Interviewer: The target is a response regulator from Caulobacterales: MGWALGRHVLIIEDEALISIEIEALLSDQGFESFDWATSPRQALQCAKDHRPDLITADLRILDGTGLEAVDAILAEMADIPVVFVTANSDMLNGQSQFPVVTKPIMPAQLTAACQRVCQQAGV

The starting minibinder is: SVHIARKIVDALERRVLAAASTPEGPVRVDRFAELIETFEEQARQGEREIARGEAPEPNAPEIVEEMWPLIEEAKRRLERLKAYVASQ

Co-folded model of the target and the binder:
Amino acid sequence: MGWALGRHVLIIEDEALISIEIEALLSDQGFESFDWATSPRQALQCAKDHRPDLITADLRILDGTGLEAVDAILAEMADIPVVFVTANSDMLNGQSQFPVVTKPIMPAQLTAACQRVCQQAGV
Amino acid sequence: SVHIARKIVDALERRVLAAASTPEGPVRVDRFAELIETFEEQARQGEREIARGEAPEPNAPEIVEEMWPLIEEAKRRLERLKAYVASQ
């Protein structure tokens, strides 16, 4: 729980119920601050309004990809921990610099991936 | 688990409130109602499985028993959320 304290999460996911599930699971780990975006444009705007300490991103989203969203955010705000949460990890061709959690979401898998990237960022 | 289901209800309520004065408010109220229906069907399916001796986990009766108070509280929240969104 201490590793999540005071951290803001941006959830990039265009399916509302899945984004709520992710928020609930991370809330259970102690995160208390969330933004939700459904497109690369919205994700970038959310990140500019409130810099995230963690990004979770689906790959297929409205009007683009989560990879596009993450790339745009990191171009402006380097060094934000990222975890991909997706049904189709094959879109990454096994070449992701960030952890990938496959859907359906296993709570322990999501928690472990998020904890790992947040700790590696040197909180 | 029931504590994760409670977190889901809390998160969806926060999202309804955040959009209450916008056109999204009624849409998010509908999503809240759909979540409740989903939880109800899951609880009823668990009851049927327990009754048939087909429950997938040894603690399934406790899980179902704990889900019903959550479902009933969520229904009360839904009615308050409907009224609040309609008043905006």

All structures and binding effects here are computed rather than measured, so experiments could disagree.

The first round is Ala11Lys, in the binder's first helix. With no reliable starting pose, alanine's contacts are unknown. Is this variant worth synthesizing for tighter binding?

Designer: No, it is predicted to bind worse. Its placement is also uncertain, so contacts cannot explain why.

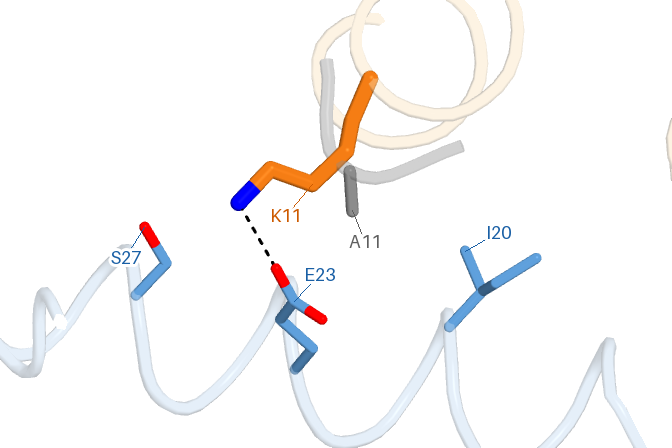
Ala11Lys, with the old side chain gray, the new one orange, and target Ile20, Glu23 and Ser27 blue. Each close-up shows one of several predicted models, with close polar atoms joined by dashes; the text counts only contacts that most of the models share.

Interviewer: Does Arg15Gln, a turn further along and also without known contacts, strengthen binding?

Designer: No, predicted binding gets weaker, and the binder still has no settled position.

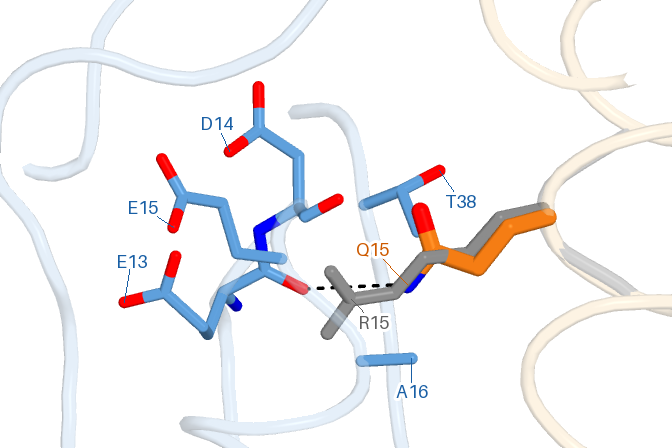
Arg15Gln near target Glu13, Asp14 and Glu15, with the old binder overlaid on the new pose.

Interviewer: Is Arg15Leu, a hydrophobic replacement there, favourable?

Designer: No, it is predicted to be unfavourable, again without a trustworthy structure to interpret.

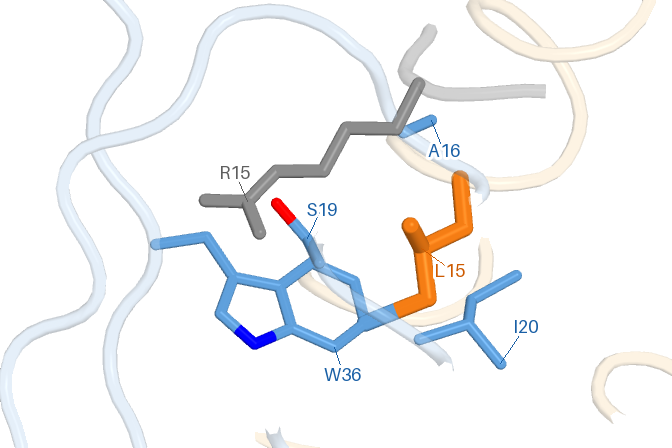
Arg15Leu near target Ser19, Ile20 and Trp36, with the old binder overlaid on the new pose.

Interviewer: Would switching to Arg15Ile improve on the start?

Designer: No, it is a predicted setback. The docking stays uncertain, though these replacements together suggest arginine supplies something useful.

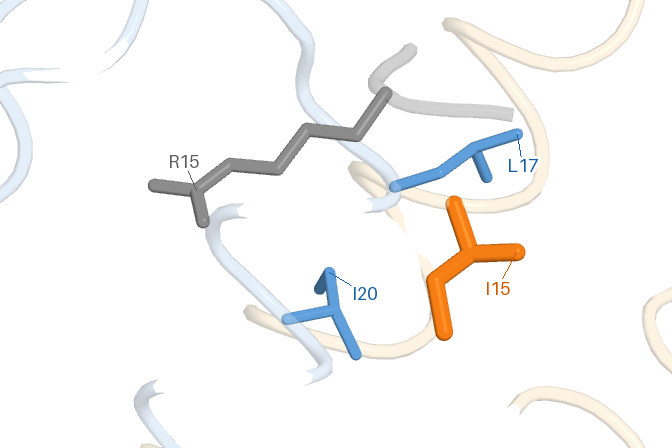
Arg15Ile near target Leu17 and Ile20, with the old binder overlaid on the new pose.

Interviewer: Back at the binder's alanine, does Ala11Ile leave affinity unchanged?

Designer: No, predicted affinity increases, and this becomes the working design. The binder now has a credible pose, with its Ile11 against target Ile20, Glu23 and Ala24. Isoleucine probably supplies hydrophobic packing for which alanine is too small and charged lysine poorly suited.

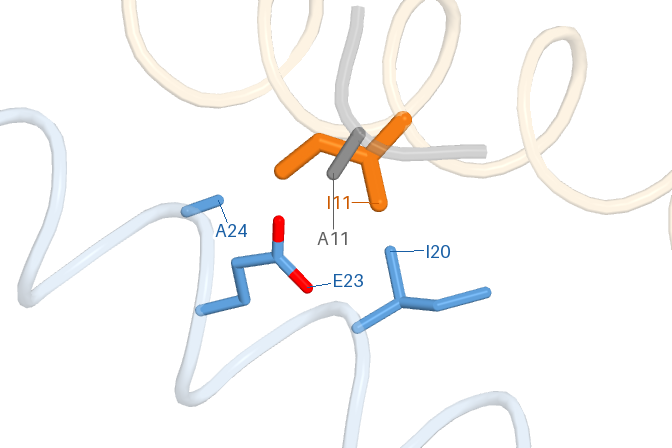
Ala11Ile with target Ile20, Glu23 and Ala24.

Interviewer: Binder Ile4, early in the first helix, rests against target Leu25 and Asp28. What is the net effect of Ile4Lys?

Designer: A net loss in computed binding. The lysine finds no lasting partner. Binder Lys7 gains a salt bridge to target Asp28, but that apparently cannot replace the lost packing.

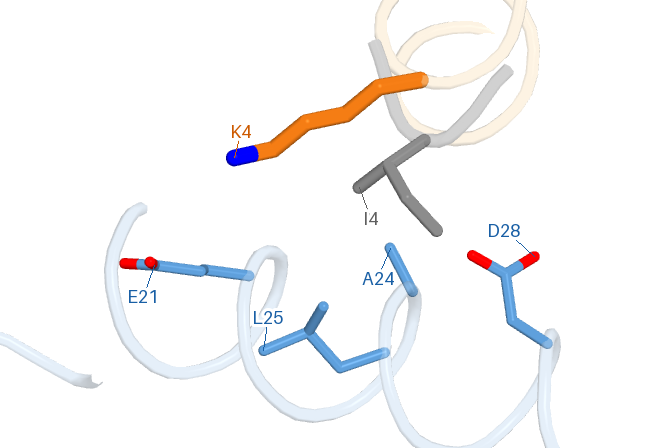
Ile4Lys with target Ala24, Leu25 and Asp28.

Interviewer: Binder Ile8, a turn along, touches target Ile20 and Ala24. Is Ile8Trp worth making?

Designer: No, it is expected to bind far worse. The binder loses its defined placement, perhaps because the large, rigid ring cannot fit against the target helix.

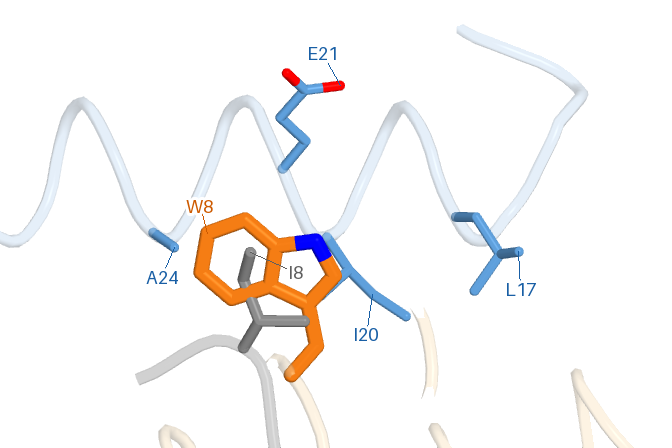
Ile8Trp with target Ile20, Glu21 and Ala24.

Interviewer: Does Ile8Met, replacing that same isoleucine, strengthen binding?

Designer: Yes, predicted binding is much stronger, and the mutation is kept. Methionine lies against target Ile20 and Glu21. Its flexible, unbranched chain plausibly follows this surface better than isoleucine can.

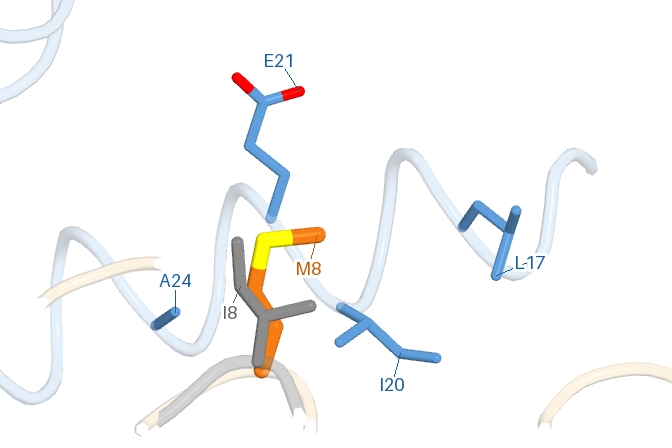
Ile8Met with target Ile20, Glu21 and Ala24.

Interviewer: Binder Arg15 now has a hydrogen bond to target Ser19, a salt bridge to Glu23 and packing against Trp36. Is Arg15Ala favourable?

Designer: No, it is predicted to be highly unfavourable, and no dependable pose remains. Alanine is probably too short to reach any of those partners, which suggests arginine is an anchor.

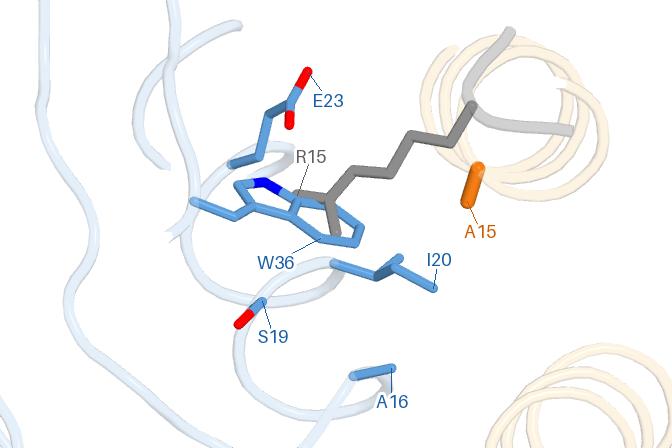
Arg15Ala with target Ser19, Glu23 and Trp36.

Interviewer: Would replacing that arginine through Arg15His improve the working design?

Designer: No, it is a modelled setback. Histidine still meets target Trp36, but the hydrogen bond and salt bridge disappear. They likely need arginine's reach and positive charge.

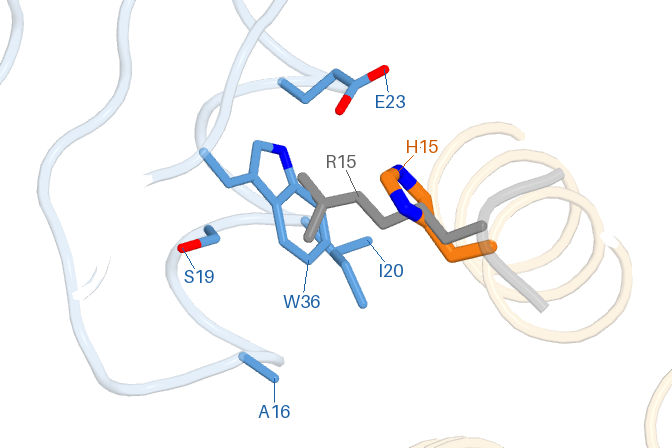
Arg15His with target Ser19, Glu23 and Trp36.

Interviewer: The neighbouring binder residue, Arg14, only grazes target Glu23. Does Arg14Glu leave affinity intact?

Designer: No, predicted affinity drops. Glutamate makes no persistent contact, and its negative charge may be repelled by target Glu23. A charge can matter even with little direct contact.

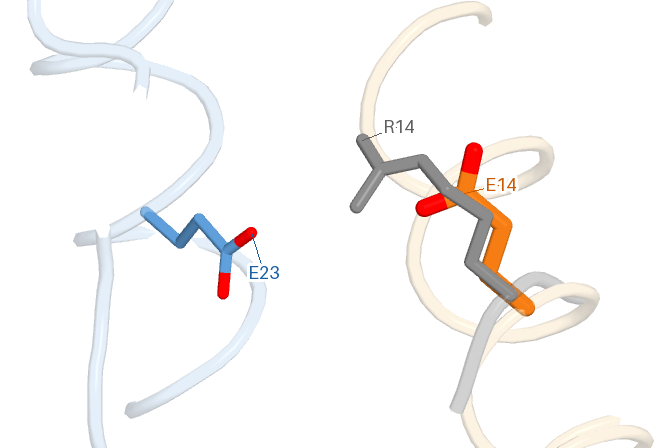
Arg14Glu with target Glu23.

Interviewer: Arg28, in the binder's second helix, has no stable contact with the target. What is the net effect of Arg28Leu?

Designer: A net gain in predicted binding, so it joins the working design. Leucine settles against target Trp36, probably extending the interface by covering part of that aromatic ring.

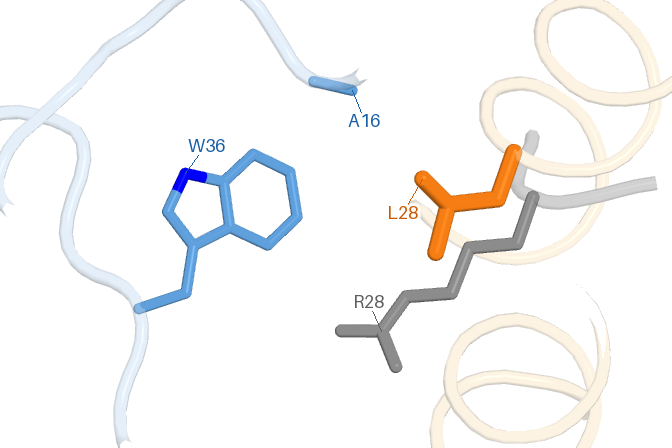
Arg28Leu with target Ala16 and Trp36.

Interviewer: Binder Met8 sits against target Ile20 and Glu21. Is Met8Tyr worth synthesizing?

Designer: No, it is predicted to bind far worse. Tyrosine keeps both partners and adds target Ala24, while binder Lys7 gains a hydrogen bond to target Ser27 and a salt bridge to Asp28. However, binder Arg31 and Leu35 lose their packing against target Ala16 and Leu17, respectively. The ring may lever the second helix away.

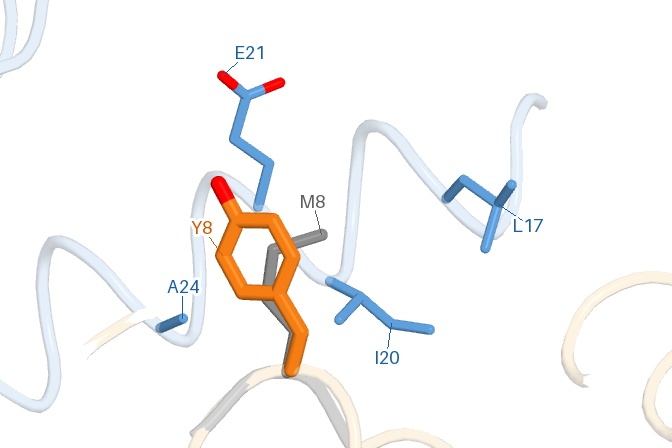
Met8Tyr with target Leu17, Ile20, Glu21 and Ala24.

Interviewer: In the current working design, binder Arg14 forms a salt bridge with target Glu23. Does Arg14Gln strengthen binding?

Designer: No, modelled binding weakens, and glutamine holds no contact. Since neutral and acidic replacements both lose, the positive charge itself seems useful.

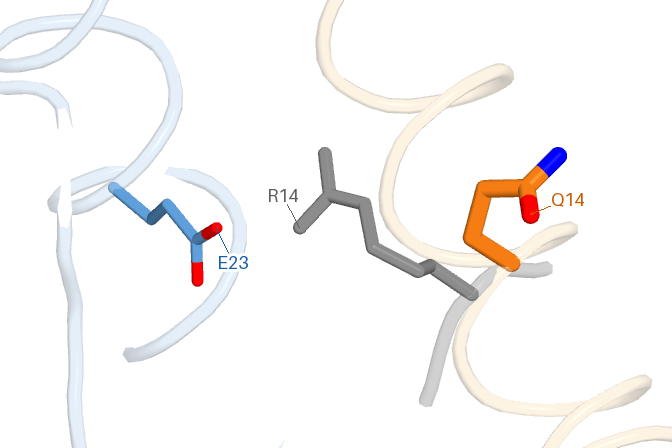
Arg14Gln with target Glu23.

Interviewer: Glu34, in the binder's second helix, just brushes target Leu17. Is Glu34Pro favourable?

Designer: No, the prediction is strongly unfavourable. Proline has no regular partner, and binder Arg31 loses target Ala16. Elsewhere, binder Arg15 gains a hydrogen bond to target Ser19's backbone, and binder Phe32 and Phe39 reach target Trp36 and Leu17, respectively. Proline lacks the backbone hydrogen a helix relies on, so these shifts may reflect distortion.

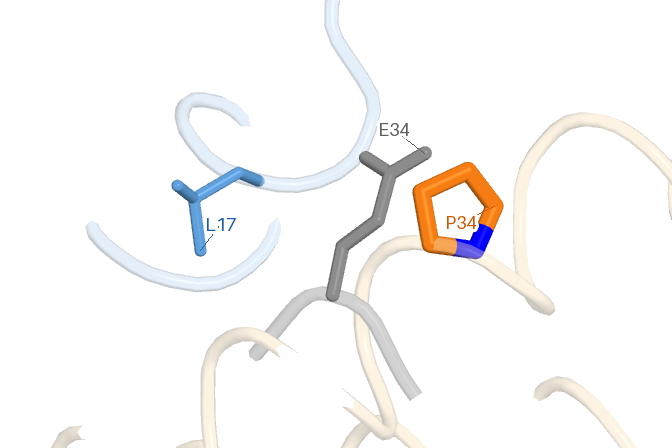
Glu34Pro with target Leu17.

Interviewer: Binder Arg31, on that same helix, leans on target Ala16. Would swapping in Arg31Leu be an improvement?

Designer: No, it is a predicted setback, so arginine stays. Leucine keeps target Ala16 and adds Leu17, which leaves the loss unexplained by contacts.

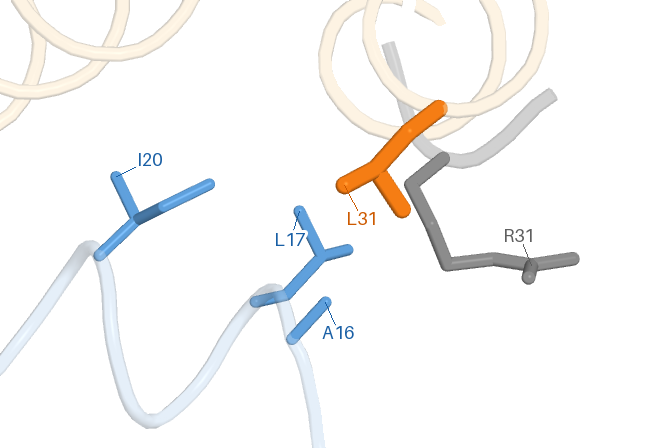
Arg31Leu with target Ala16, Leu17 and Ile20.

Interviewer: Which design ranks best overall?

Designer: The one carrying Ile8Met, Ala11Ile and Arg28Leu. It has a confidently modelled interface and is predicted to bind far better than the start. Its sequence is: SVHIARKMVDILERRVLAAASTPEGPVLVDRFAELIETFEEQARQGEREIARGEAPEPNAPEIVEEMWPLIEEAKRRLERLKAYVASQ

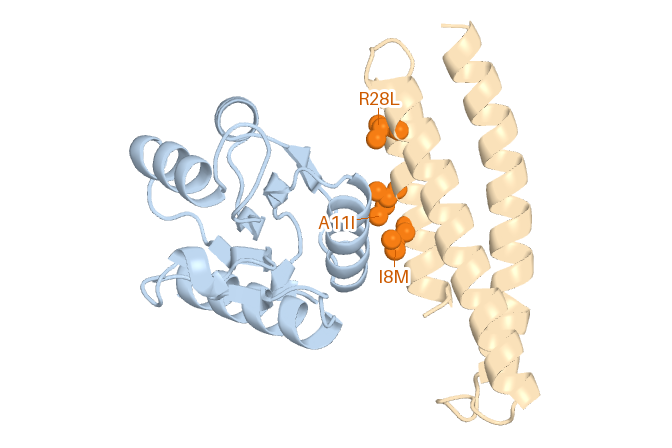
The final complex, with the target pale blue, the binder pale orange, and binder Met8, Ile11 and Leu28 as orange spheres.

Interviewer: What does this target want from a binder?

Designer: The predictions favour a hydrophobic stripe along the binder's first helix, where Ile4, Met8, Ile11 and Leu12 cover the target helix around Ile20, Ala24 and Leu25. Among the residues tried, position 8 does best with flexible methionine, and positions 4 and 11 with isoleucine.

Beside that stripe, they favour long, positive side chains. Binder Arg14 and Arg15 both pair with target Glu23, and the latter also engages target Ser19, Ile20 and Trp36. At the other end, binder His3 and Lys7 meet target Asp28, though neither is varied here.

On the second helix, they favour leucine at 28 against target Trp36 and arginine at 31 against target Ala16, with binder Leu35 covering target Leu17.

They argue against bulky aromatics at binder position 8, lysine at 4 or 11, giving up the arginines at 14 and 15, and proline within the second helix. Extra contacts alone are no assurance of better predicted binding.